# Mutating a minibinder against a Cellulomonas DUF4265 protein

The starting design was a 64-residue minibinder that laid helices 1 and 3 against its target, a DUF4265 domain-containing protein from Cellulomonas.

Starting binder: MSPAAEIYRERFRRLKAIDDAEEARRLLEQLLAFLRSAGDERMDFFAEFIERWFAERFPGAVRQ

Target: MAMFLHVFARSGAALDVDAVAEAAEMAWTGDDPLELDHETDGDQVLRISVPGAGRPITVLVASAEMVKDMVDEVLEEHDQAPEKVVEQIRATKQVVSFEVFPERLDDDGWEVVDAMEMSVARALDGLVVTDDGIYDAHLKQLAP

Predicted starting complex, target first:
Amino acid sequence: MAMFLHVFARSGAALDVDAVAEAAEMAWTGDDPLELDHETDGDQVLRISVPGAGRPITVLVASAEMVKDMVDEVLEEHDQAPEKVVEQIRATKQVVSFEVFPERLDDDGWEVVDAMEMSVARALDGLVVTDDGIYDAHLKQLAP
Amino acid sequence: MSPAAEIYRERFRRLKAIDDAEEARRLLEQLLAFLRSAGDERMDFFAEFIERWFAERFPGAVRQ
């Protein structure tokens, strides 16, 4: 079953997909290389095949019209977030999402996801949002 | 991938294979020094990434 992790970014600058791919490759320590697919369709901008995982990690940039609804949903689901975190989430200009299959990733695979999330959050002035919290660009938890 | 990036990946792989926290810390410090000496924001990112990785792997060993 897929899980989505999101970077809610205050920068409207275009995502540097090559930088995300590089973050993935530098974090990957397996013997077989990652397979990267830059072919795009719809919101997808990058697909990473982790050797042995059977399902890819997919990087998506949400369409602009979805951003407001995504912000509203995050604030409803994370209703204990501090005011400063709420203000930053409300200032979101774009959302970069990662579709993963958590039962298919070992620790090495999760390190790739972490590196990509941190890279995007750092580049686009973002916060990382998961089902269990809101995190800064260092993956330090800011809110449940 | 640059030559520095290749060195980073190989050293990170070695670091992940170490079970002893003190030995791992020594290799971590060498790798951080290498990354920070590059004067490259990209290498600075990876220094931050591996510090976070180390803290999760050895949660009692990050005390300075």

No experiment stands behind these structures or binding outcomes; all are computed predictions.

Binder helix 1 ran past target Met26 and the loop around Thr29, with its Lys16 pairing with target Asp108 and Glu111. Helix 3 set Phe45, Phe46 and Phe49 on a largely nonpolar patch that included target Ala23, Met26, Ala27, Ala115 and Met118. Alongside, binder Glu48 and Arg52 formed salt bridges with target Arg122 and Asp114, respectively.

Each candidate was compared with the baseline, the best design up to that point.

## Candidate 1: M1L

Met1, in the binder's opening loop, rested against target Glu25. For M1L, predicted binding was essentially unchanged from the baseline. Leucine made the same contact, suggesting that either nonpolar side chain served here. Met1 was retained.

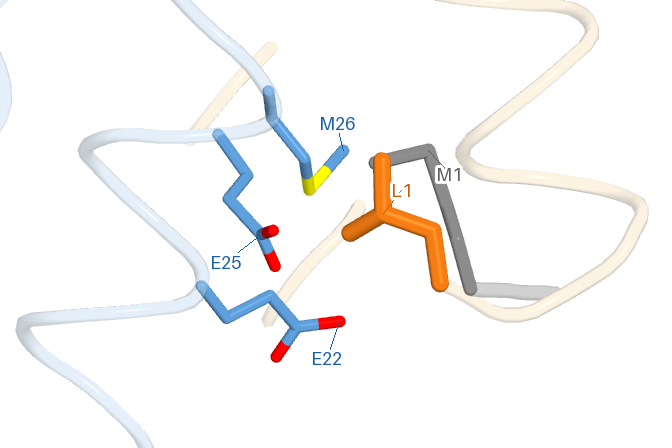
M1L near target Glu22, Glu25 and Met26, with the old side chain gray, the new one orange and target residues blue. Each close-up shows one of several predicted models, with close polar atoms joined by dashes; the discussion ignores those that don't recur across predictions.

## Candidate 2: R9H

Arg9 in binder helix 1 hydrogen-bonded to the backbone of target Trp28. The computed call for R9H was that binding stayed roughly flat. Histidine bonded instead to the backbone of target Glu25 and touched Met26, perhaps an even trade. The baseline stood.

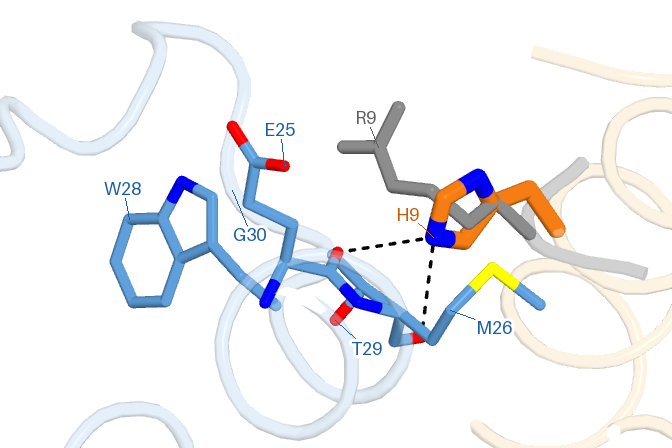
R9H with target Glu25, Met26 and Trp28.

## Candidate 3: A5Y

Ala5 in binder helix 1 lay against target Met26. When A5Y was made, modelled binding stayed about level. Tyrosine only grazed target Glu22, while binder Phe46 lost target Ala23 and binder Arg52 lost its hydrogen bond to the target His138 backbone. The extra bulk apparently bought nothing, and it was not kept.

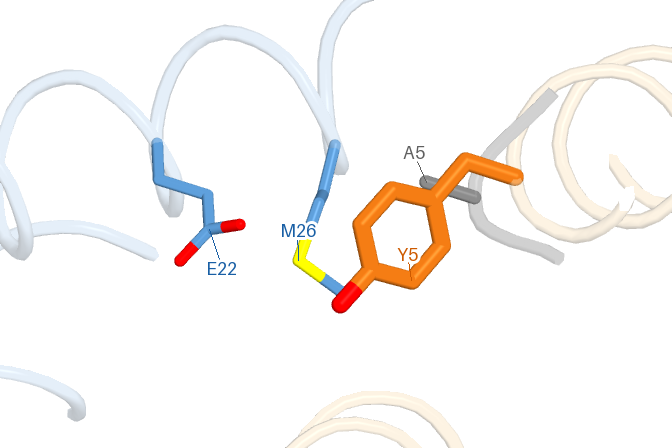
A5Y beside target Glu22 and Met26.

## Candidate 4: F45Y

Phe45 in binder helix 3 contacted target Ala115, Met118, Ser119 and Arg122. Swapping in F45Y gave a stronger predicted binder, which became the baseline.

Tyrosine sat against target Ala23 and Ser119. Binder Met1, Phe12 and Asp44 picked up target Glu22, Ala27 and Arg122, respectively, although binder Phe46, Phe49 and Arg52 each lost some packing. Phenylalanine may have fitted this partly polar spot imperfectly, with its replacement letting the helices settle differently.

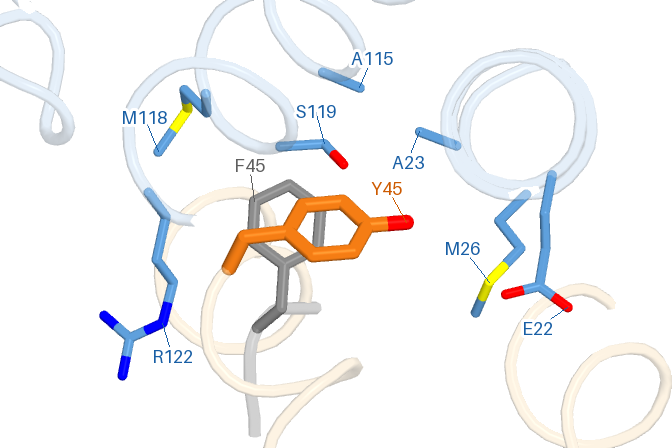
F45Y among target Ala23, Ala115, Met118, Ser119 and Arg122.

## Candidate 5: E48D

In the new baseline, Glu48 of binder helix 3 only hydrogen-bonded to target His138. By prediction, E48D helped binding, and it was carried forward. Aspartate kept that bond, nestled against His138 and made a salt bridge with target Arg122. Being one methylene shorter probably placed the negative charge better between these partners.

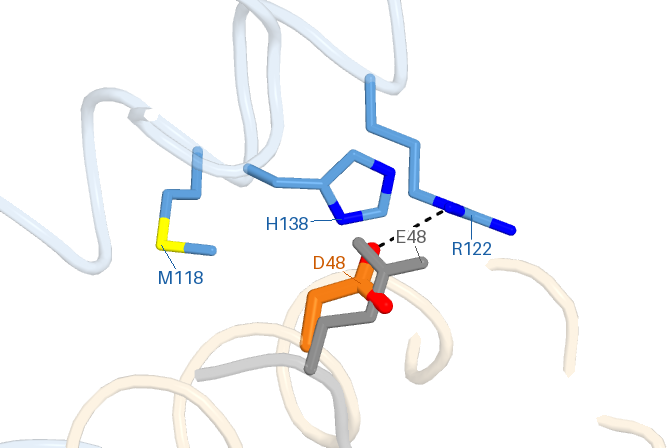
E48D with target Met118, Arg122 and His138.

## Candidate 6: D48K

Binder Asp48 now linked target Arg122 and His138. For D48K, predicted binding was greatly weakened relative to the baseline. No reliable bound arrangement emerged, so new contacts could not be read. A positive lysine facing Arg122 plausibly turned attraction into repulsion. Asp48 stayed.

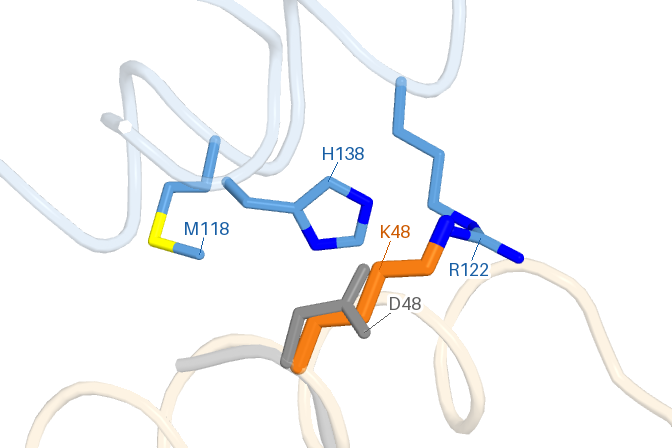
D48K laid onto the earlier pose, with target Met118, Arg122 and His138.

## Candidate 7: F12P

Phe12 in binder helix 1 leaned on target Ala27 and Thr29. The computed call for F12P was that binding fell sharply, and the mutation was dropped. The binder could not be placed with confidence. Proline removes the aromatic surface and lacks the backbone NH that a helix uses, so both packing and helix shape may have suffered.

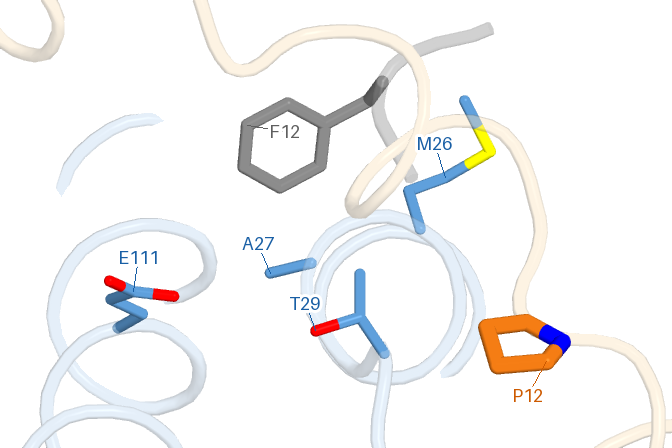
F12P superimposed on the earlier pose, near target Met26, Ala27 and Thr29.

## Candidate 8: D48R

Binder Asp48, the partner of target Arg122 and His138, was next changed to arginine. With D48R made, modelled binding went down steeply, so aspartate remained. The complex had no dependable geometry. Together with the lysine result, this suggested that long, positive side chains were poorly suited beside Arg122.

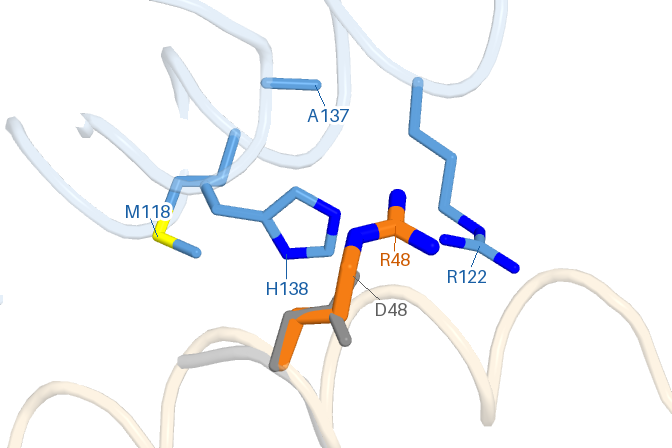
D48R laid onto the earlier pose, with target Arg122, Ala137 and His138.

## Candidate 9: R52Q

Arg52 in binder helix 3 lay against target Leu139 in this baseline. Swapping in R52Q left a weaker predicted binder, which was set aside.

Glutamine touched target Met118 instead. Binder Arg42 gained a salt bridge to target Asp16 and contact with Ala19, and binder Met43 regained target Met26, while binder Asp44 left target Arg122. Arginine's reach and its positive charge near target Asp114 probably mattered more than those gains.

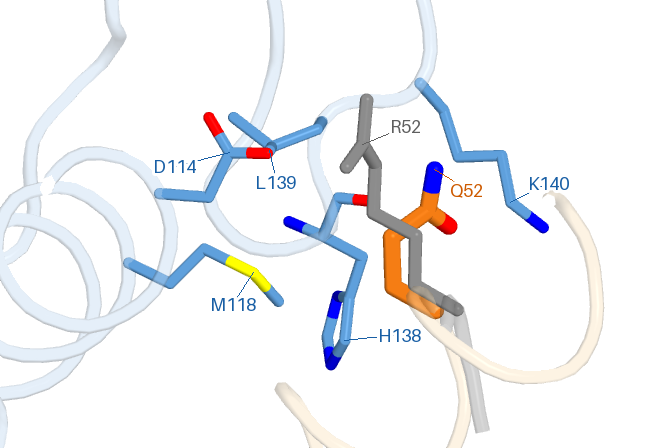
R52Q among target Asp114, Met118, His138 and Leu139.

## Candidate 10: R13W

Arg13 in binder helix 1 touched Thr29 in the target loop. R13W was predicted to hurt binding badly and was not adopted. Tryptophan found no lasting partner, and the binder shifted: its Ser2 and Ala5 met target Glu22, while its Met1 and Arg9 left target Met26 and its Phe12 left Ala27. A bulky, uncharged ring seemed a poor match for this acidic loop.

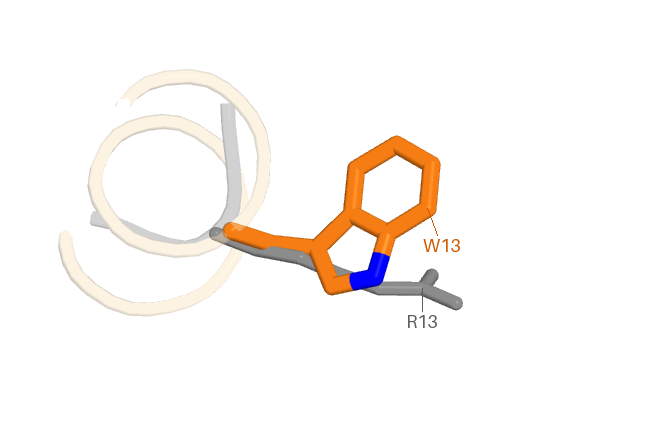
R13W with the old binder laid onto the new pose and no target residue close enough to draw.

## Candidate 11: F46H

Phe46 in binder helix 3 pressed against target Met26. For F46H, computed binding was much weaker than the baseline's, and no trustworthy pose was found. The smaller, more polar histidine likely could not replace the hydrophobic contact between phenyl ring and methionine. Phe46 was kept.

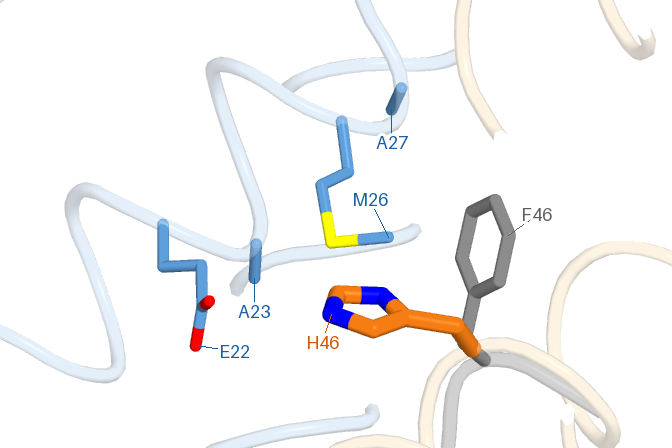
F46H beside target Glu22, Ala23, Met26 and Ala27.

## Candidate 12: F49I

Phe49 in binder helix 3 spanned target Ala27, Glu111, Ala115 and Met118. The call for F49I was a large drop in predicted binding, so the baseline held.

Isoleucine reached only Ala27 and Glu111. The binder moved, gaining contacts near its N-terminus but losing others, including the hydrogen bond from its Lys16 to target Thr29. The broad ring was probably needed to fill this site and seat the helices.

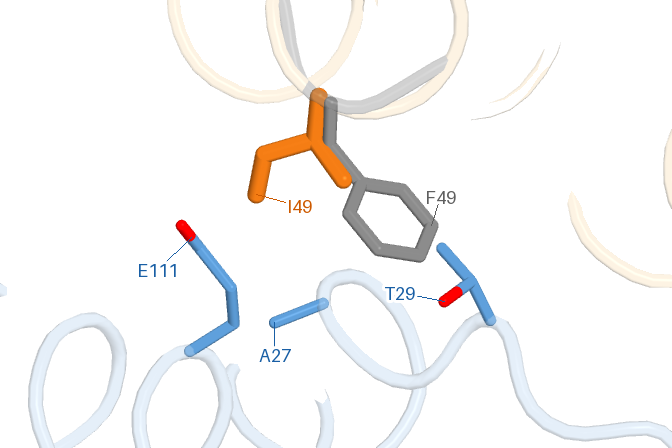
F49I near target Ala27, Thr29 and Glu111, with the old binder laid onto the new pose.

## Candidate 13: R13H

Binder Arg13 still rested on target Thr29. When R13H was made, expected binding went far down, and the mutation was discarded. Where the binder sat was uncertain. Histidine is short and mostly neutral, so, like tryptophan, it may have lacked the flexible positive charge that suited the loop.

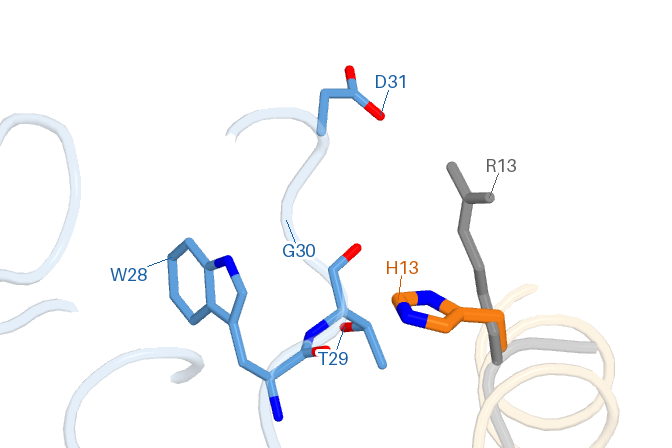
R13H superimposed on the earlier pose, beside target Trp28, Thr29, Gly30 and Asp31.

## Candidate 14: Y45V

Tyr45 in binder helix 3 by now contacted target Ala23, Ser119 and Arg122. Swapping in Y45V produced a stronger predicted binder, which took over as the baseline.

Valine tucked against target Met118, Ser119 and Arg122. Binder Arg42 and Met43 gained target Ala19 and Met26, respectively, while binder Asp44 stopped packing against target Arg122 and binder Asp48 lost its hydrogen bond to target His138. A ring was evidently unnecessary, and a compact side chain may have eased the helix's fit. Size alone, however, could not explain why tyrosine had beaten phenylalanine.

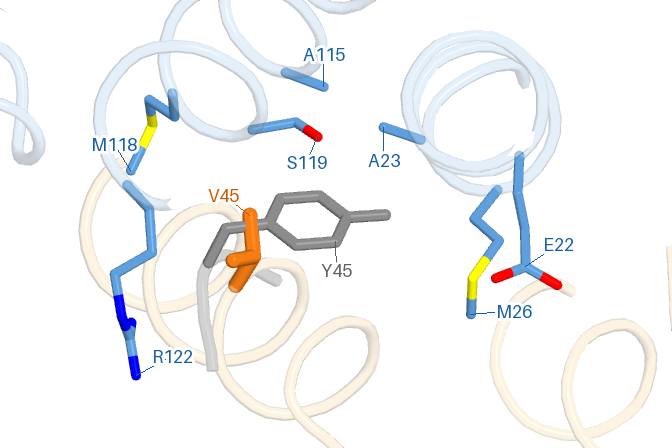
Y45V among target Ala23, Met118, Ser119 and Arg122.

## Candidate 15: A4R

Ala4 in binder helix 1 had no consistent contact with the target. In the computation, A4R hurt binding severely, so alanine stayed. Arginine found no steady partner either, and the distant salt bridge from binder Arg52 to target Asp114 disappeared. These contacts did not explain so large an effect.

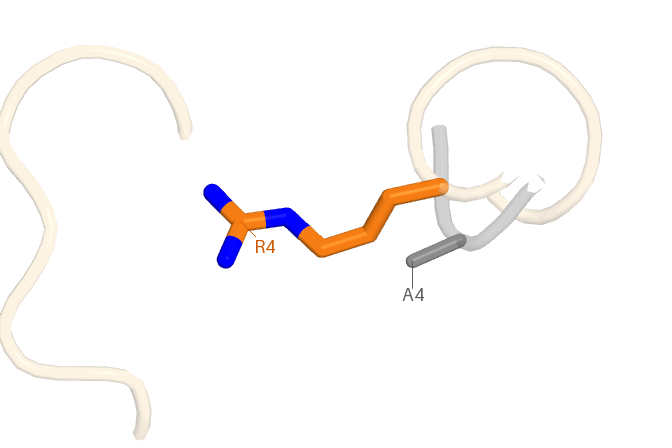
A4R, with no target residue near enough to be drawn.

## Candidate 16: R13K

In this baseline, binder Arg13 touched target Thr29 and formed a salt bridge with Asp31. For R13K, predicted binding was about unchanged, and arginine was retained. Lysine preserved both interactions. Set against tryptophan and histidine, it supported the inference that a long, flexible, positive side chain mattered here.

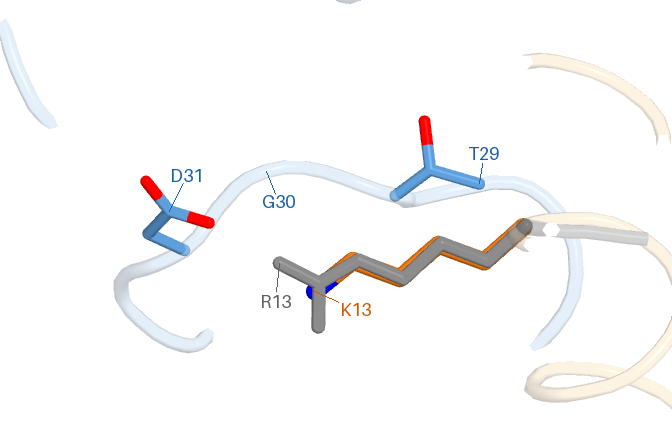
R13K with target Thr29, Gly30 and Asp31.

## The resulting design: F45V/E48D

Candidate 14 was the best overall. It carried F45V/E48D, with valine reached by way of tyrosine. Its predicted binding was far better than the starting design's, and its interface was modelled with confidence.

Final binder: MSPAAEIYRERFRRLKAIDDAEEARRLLEQLLAFLRSAGDERMDVFADFIERWFAERFPGAVRQ

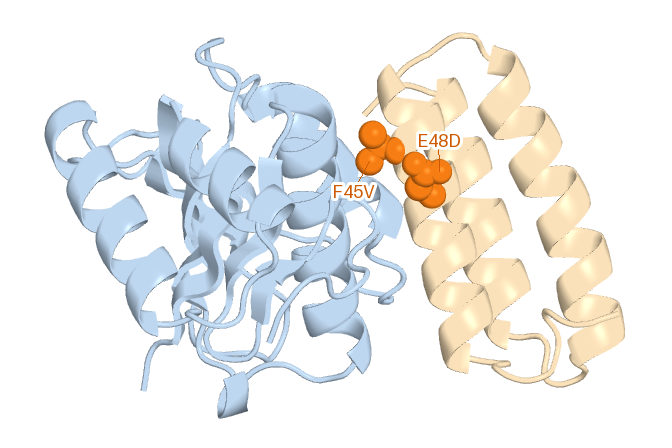
The whole final complex, with the target pale blue, the binder pale orange and the F45V/E48D side chains as orange spheres.

## What this target wants from a binder

The predictions favored a hydrophobic core, with binder Phe12, Phe46 and Phe49 covering target Met26, Ala27, Ala115 and Met118. The one replacement tried at each, whether helix-breaking, polar or smaller and branched, was very costly. Binder position 45 differed, doing best with compact valine.

Around that core, they favored matched charges: aspartate at binder position 48 facing target Arg122 and His138, arginine or lysine at 13 facing target Asp31, and arginine at 52 near target Asp114 and Leu139. Binder Lys16 also paired with target Asp108 and Glu111, and binder Glu41 and Asp44 with target Arg122, though no mutation tested their worth.

The mutations at binder positions 1, 5 and 9 made little predicted difference. The predictions argued against a positive charge at 48, a ring at 13, glutamine at 52 and arginine at 4, even though that last position had no steady contact with the target.